# Mutational analysis of a minibinder against a Heliorestis ArsR regulator

The target is an ArsR-family transcriptional regulator from Heliorestis.

Target sequence: MKDQELLQILRAVADESRLKILRTLEKRELCNCEITDVFSLRQSTVSHHLKILAEAHLITVRKEGKWNYYQLNHSTLEQLGPSLLQYVSAQIEEKPLCTREC

Starting binder sequence: DDELDEDELDDDELAEFVRVAAAALRLSRAARSSREKITIAAAFFLYALYRARRASSSESARRLRRLAARVFRRLAADGDDEVRSFVRLLMS

Backbone model:
Amino acid sequence: MKDQELLQILRAVADESRLKILRTLEKRELCNCEITDVFSLRQSTVSHHLKILAEAHLITVRKEGKWNYYQLNHSTLEQLGPSLLQYVSAQIEEKPLCTREC
Amino acid sequence: DDELDEDELDDDELAEFVRVAAAALRLSRAARSSREKITIAAAFFLYALYRARRASSSESARRLRRLAARVFRRLAADGDDEVRSFVRLLMS
Repeated sequence: MKDQELLQILRAVADESRLKILRTLEKRELCNCEITDVFSLRQSTVSHHLKILAEAHLITVRKEGKWNYYQLNHSTLEQLGPSLLQYVSAQIEEKPLCTREC
Repeated sequence: DDELDEDELDDDELAEFVRVAAAALRLSRAARSSREKITIAAAFFLYALYRARRASSSESARRLRRLAARVFRRLAADGDDEVRSFVRLLMS
């Protein structure tokens, strides 16, 4: 995962409502028909959050007729730990490079 | 050592988790603002949530959540009231 993709994910998760959506999606898929009820948010607010999460590749949408079903993007989530490690390693190695030869 | 004991935990499943937790704590200590610290806590929360789902057993998932709770307490301790409030939300 590239640094810019990681930063986009970081910005996307730093919101109470978006984390609540992600926490629910970890347990089950959600359709757009139930989102306002589940989160007690206006539909426009939920749509905004879903757009941010999708643009960060944290969720995917499956279309079935006129309904949208949202789920976690497994591929992105699998890369999150390794990407954080790589990002931290790059910061440390930039300053103290004695182990890798400057 | 009193919070993380590798001998109590499964080998490879928890080794990455411990390394990511350490990375999150280092990033949080280097962060310049409460928003950056909140961002790091949120990212670690998502990572921990995902790893607990993929744990090999219900017991492993419980162990990962307990370890995550210790990390969240450390992230909160390094922050201000805004960071502490956000971490409290994550742990609820």

All structures and changes in binding described here are computed, not measured.

## 1. Y to G at position 50

The complex formed by the target and the binder bearing Y to G at position 50 is likely about as tight as with the starting design, which remains the running best. Y50 hydrogen-bonds to target H74 and rests against L77 and E78, which glycine only grazes. The binder shifts and gains contacts with target L84, V88 and S89, which may compensate.

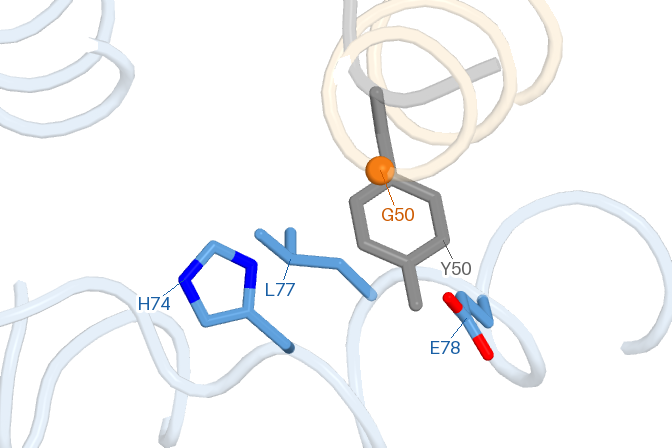
Y to G at position 50, with the old side chain gray, the new residue orange, and target H74, L77 and E78 blue. Here and below, any dashes link polar atoms that lie close in one sampled model; only those that persist from model to model count as bonds in the text.

## 2. L to F at position 46

L to F at position 46, compared with the running best, produces far looser predicted binding. Leucine sits among target L22, L77 and L80. Phenylalanine also reaches V13 and L19, but the binder moves and loses its hydrogen bond to target H74, suggesting that the ring fits this hydrophobic site poorly.

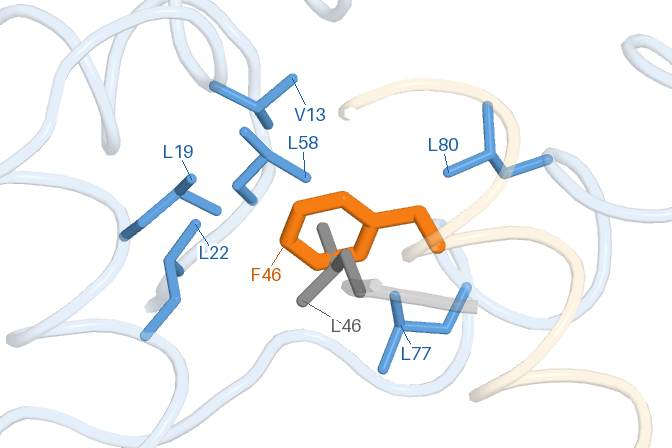
L to F at position 46, with target V13, L19, L22, L58, L77 and L80.

## 3. L to E at position 90

In the mutant with L to E at position 90, predicted recognition of the target is poorer. This helix 4 residue keeps its backbone hydrogen bond to target R23 and now touches target L19. A carboxylate may be unwelcome beside that leucine, and binder Y50 also loses its hydrogen bond.

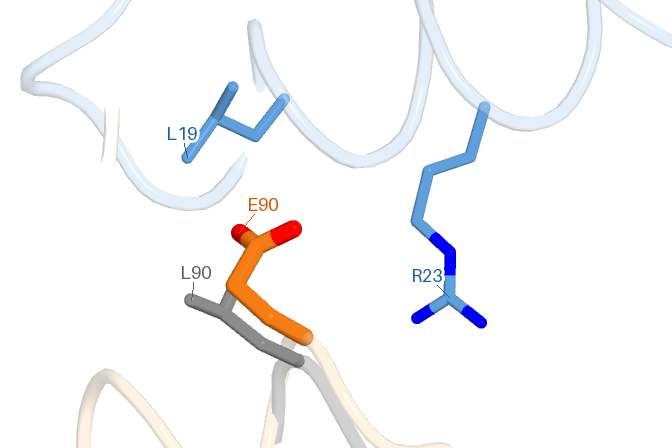
L to E at position 90, with target L19 and R23.

## 4. F to W at position 45

Carrying F to W at position 45, the binder is predicted to interact more strongly with the target, and this mutant becomes the running best. Phenylalanine, on helix 2, lies against target L19 and R23. The larger indole keeps both contacts and adds L22, plausibly covering the hydrophobic surface more fully.

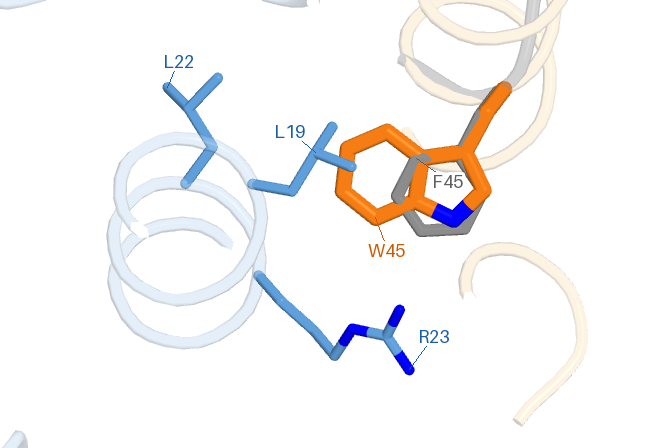
F to W at position 45, with target L19, L22 and R23.

## 5. A to L at position 23

When A to L at position 23 is modeled, the complex is greatly destabilized. Alanine on binder helix 1 meets target V88, whereas the mutant cannot be placed reliably. The helices may approach too closely here to admit leucine.

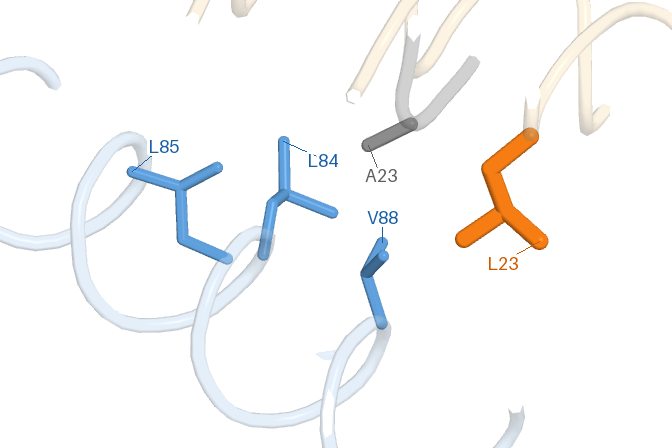
A to L at position 23, with target L84, L85 and V88.

## 6. A to W at position 42

Following A to W at position 42, predicted binding is sharply reduced. The alanine methyl group nestles against target V13 and A14. No dependable arrangement emerges with tryptophan, probably because its rings need more room than the site offers.

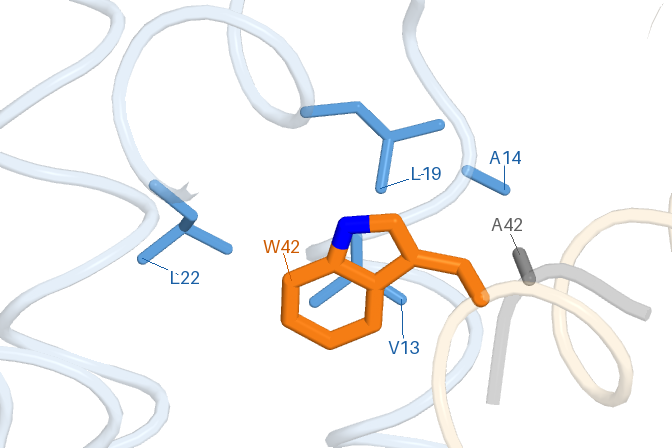
A to W at position 42, with target V13, A14, L19 and L22.

## 7. L to A at position 27

With the binder bearing L to A at position 27, the complex is likely looser than with the running best. Leucine covers target Y87 and V88, while alanine merely brushes V88 and I92. Helix 1 also loses contacts with target G81 and L85, so leucine may help anchor it.

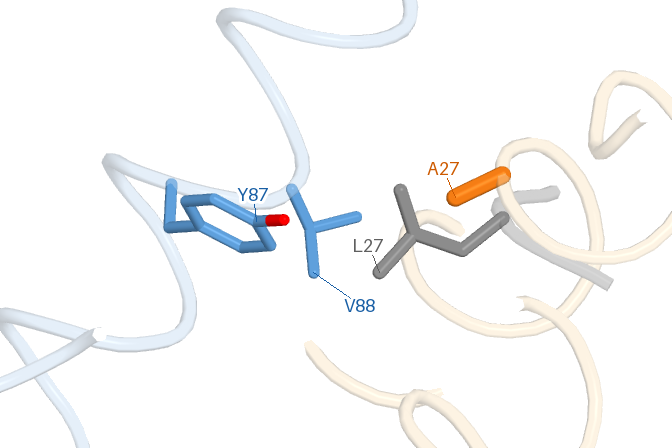
L to A at position 27, with target Y87 and V88.

## 8. R to K at position 19

R to K at position 19 produces predicted binding roughly equivalent to that of the running best and is not retained. Both side chains lean on target L85, suggesting that their hydrocarbon stems matter more than the form of the charged tip.

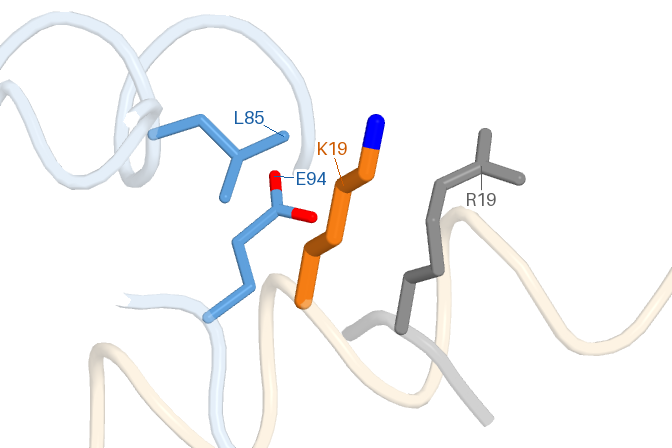
R to K at position 19, with target L85 and E94.

## 9. L to P at position 27

In the mutant with L to P at position 27, recognition is expected to be poorer. The contacts with target Y87 and V88 give way to a glancing one with I92, and the binder shifts. Like alanine, proline lacks leucine's reach, and it may also distort the helix.

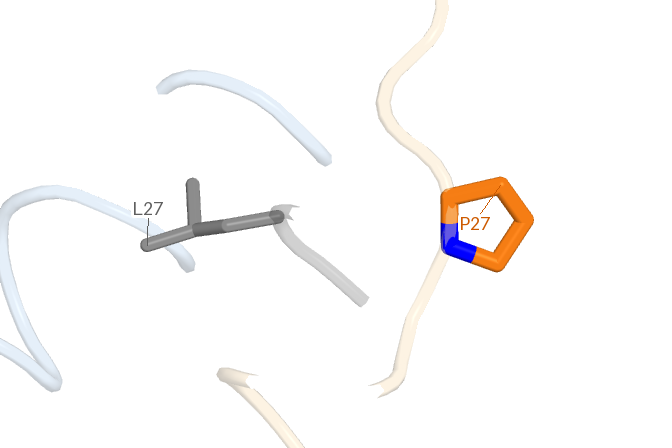
L to P at position 27, with the old binder superimposed on the new pose.

## 10. L to M at position 46

Carrying L to M at position 46, the binder forms a far weaker predicted interaction than the running best. Methionine retains target L77 and L80 and extends to V13 and L58, so its contacts do not explain the loss. Together with the phenylalanine result, this suggests a preference for leucine's compact, branched shape.

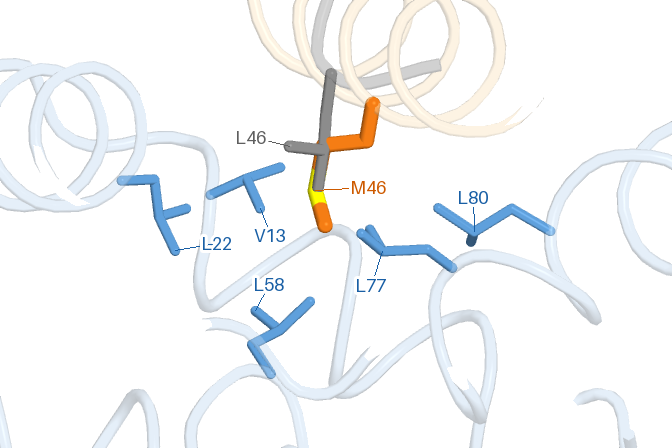
L to M at position 46, with target V13, L22, L58, L77 and L80.

## 11. A to R at position 42

When A to R at position 42 is modeled, the complex is severely destabilized, leaving no trustworthy binding geometry. Like tryptophan, arginine is probably too large for alanine's place against target V13 and A14, and it brings charge to a nonpolar patch.

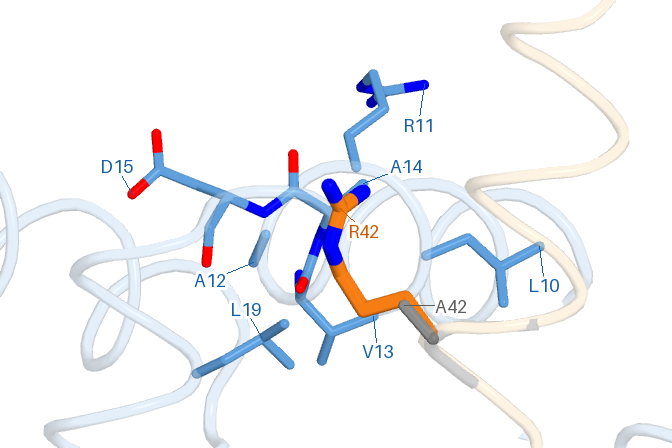
A to R at position 42, superimposed on the earlier pose, with target L10 through D15 and L19.

## 12. L to D at position 90

Following L to D at position 90, predicted binding is greatly reduced. In the running best, leucine contacts target L19. Aspartate loses that contact and only skims target R23, and the binder moves. The two acidic mutations together suggest that this site prefers a nonpolar side chain despite the nearby arginine.

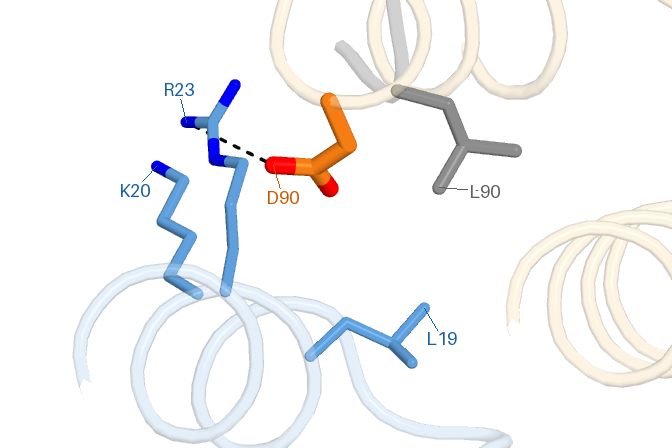
L to D at position 90, with target L19, K20 and R23.

## 13. A to G at position 42

The complex with the binder bearing A to G at position 42 is likely tighter, making this mutant the running best. Alanine contacts target V13 and A14; glycine scarcely reaches V13, but binder I38 now meets A14. Removing the methyl group may let helix 2 settle more comfortably, consistent with the poor tolerance of bulk here.

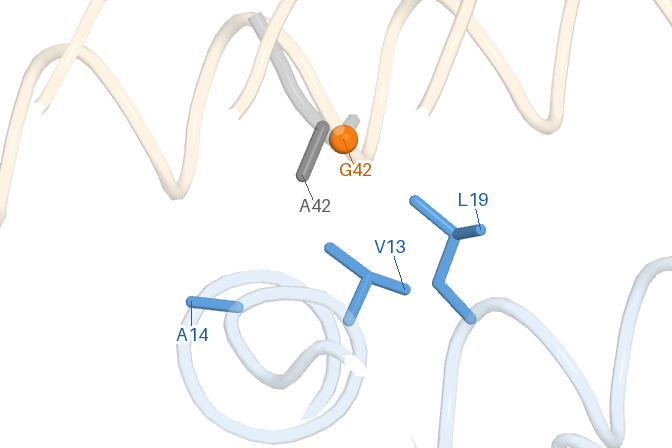
A to G at position 42, with target V13, A14 and L19.

## 14. Y to F at position 50

Y to F at position 50 produces looser predicted binding than the running best. The ring still lies against target H74, L77 and E78, but the hydrogen bonds to H74 and E78 vanish with the hydroxyl. Their loss may explain the result in this background, although the starting design tolerates glycine here.

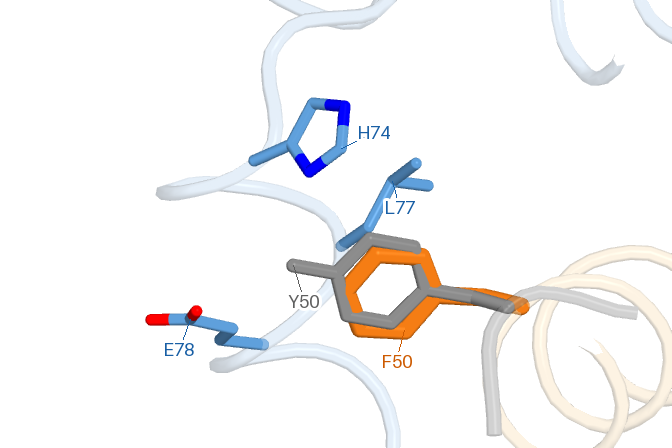
Y to F at position 50, with target H74, L77 and E78.

## 15. F to S at position 86

In the mutant with F to S at position 86, predicted recognition is far poorer. Phenylalanine on helix 4 covers target A14 and L19, whereas the small, polar serine hardly reaches E16 and L19. The binder shifts and its W45 loses target L19, suggesting that the ring supports a shared hydrophobic cluster.

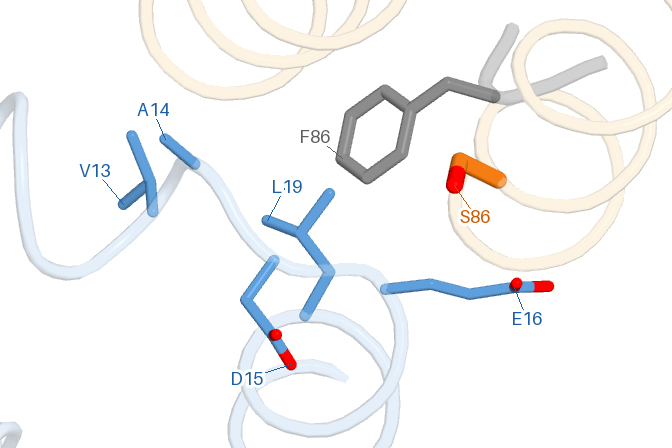
F to S at position 86, with target V13 through E16 and L19.

## 16. T to G at position 39

Carrying T to G at position 39, the binder forms a stronger predicted interaction and becomes the running best. Threonine rests on target L10, while glycine only lightly touches L10, V13 and A14. Binder F86 gains target D15, although binder R54 loses its salt bridge to E78. As at position 42, one turn away, less bulk may ease the fit.

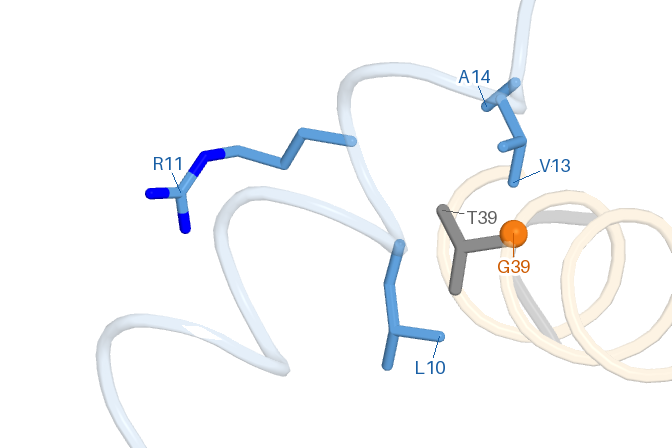
T to G at position 39, with target L10, R11, V13 and A14.

## 17. A to L at position 43

When A to L at position 43 is modeled, the stability of the complex is essentially unaffected, and alanine stays. It makes only marginal contact with target L10, V13 and L80, whereas leucine engages L6, I9, L10 and L84. Contacts lost by binder V20 and L89 may offset the added packing.

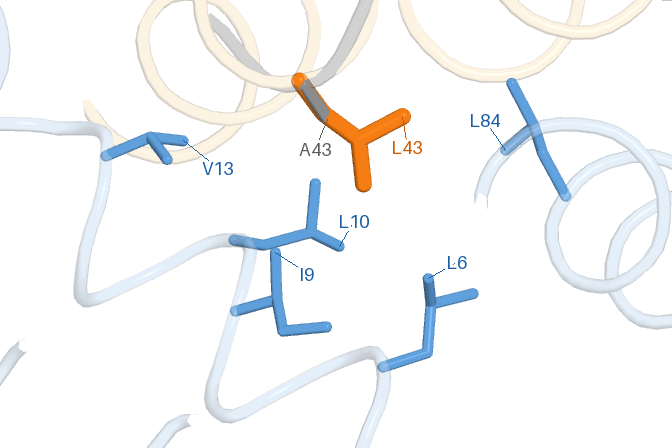
A to L at position 43, with target L6, I9, L10, V13 and L84.

## 18. Y to F at position 50

Following Y to F at position 50, now in the binder carrying G39, predicted binding is about unaltered, and tyrosine is kept. Again the ring contacts persist and the hydrogen bonds to target H74 and E78 disappear. The contacts do not clearly explain the different outcome, though a new hydrogen bond from binder R53 to the backbone of target E26 may compensate.

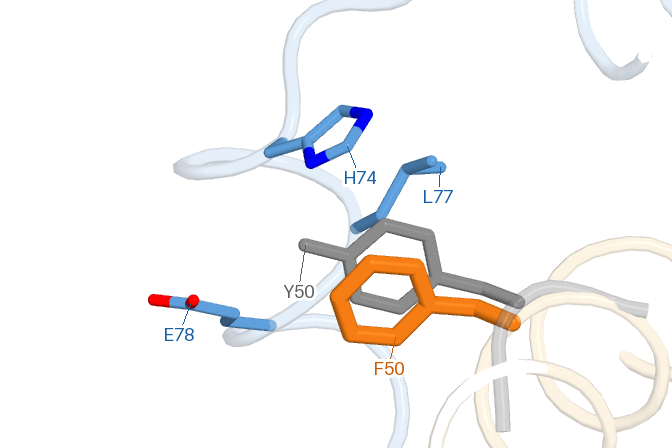
Y to F at position 50, with target H74, L77 and E78.

## 19. L to R at position 89

With the binder bearing L to R at position 89, the complex is likely about as tight as with the running best, and the mutation is not retained. Leucine touches target E16 and L19, and its backbone hydrogen-bonds to R23. Arginine keeps only E16 but forms a salt bridge with it, apparently an even exchange.

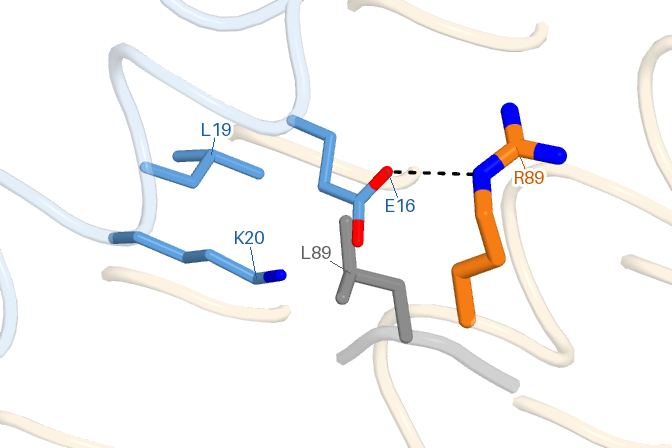
L to R at position 89, with target E16, L19 and K20.

## The final design and the target's preferences

The best design overall combines F to W at position 45, A to G at position 42 and T to G at position 39. Its interface is modeled with confidence, and its predicted binding is far better than that of the starting design.

Final binder sequence: DDELDEDELDDDELAEFVRVAAAALRLSRAARSSREKIGIAGAFWLYALYRARRASSSESARRLRRLAARVFRRLAADGDDEVRSFVRLLMS

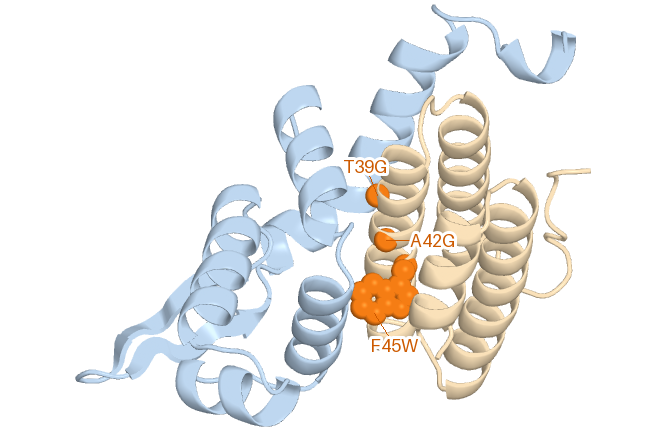
The final complex, with the target pale blue, the binder pale orange and the mutated residues as orange spheres.

The predictions favor a largely hydrophobic interface centered on binder helix 2. They prefer glycine at positions 39 and 42, facing target L10, V13 and A14; tryptophan at 45, across target L19, L22 and R23; and leucine at 46, against target L77 and L80. On the flanks, they favor the binder's small A23 and longer L27 near target V88, and its aromatic F86 and nonpolar L90 near target A14 and L19. The value of the Y50 hydroxyl depends on the background, and binder positions 19, 43 and 89 each tolerate the one mutation tried.

The predictions disfavor bulk at binder positions 23 and 42, phenylalanine or methionine at 46, alanine or proline at 27, serine at 86, and acidic residues at 90. Against this target, fit appears to matter more than added contact.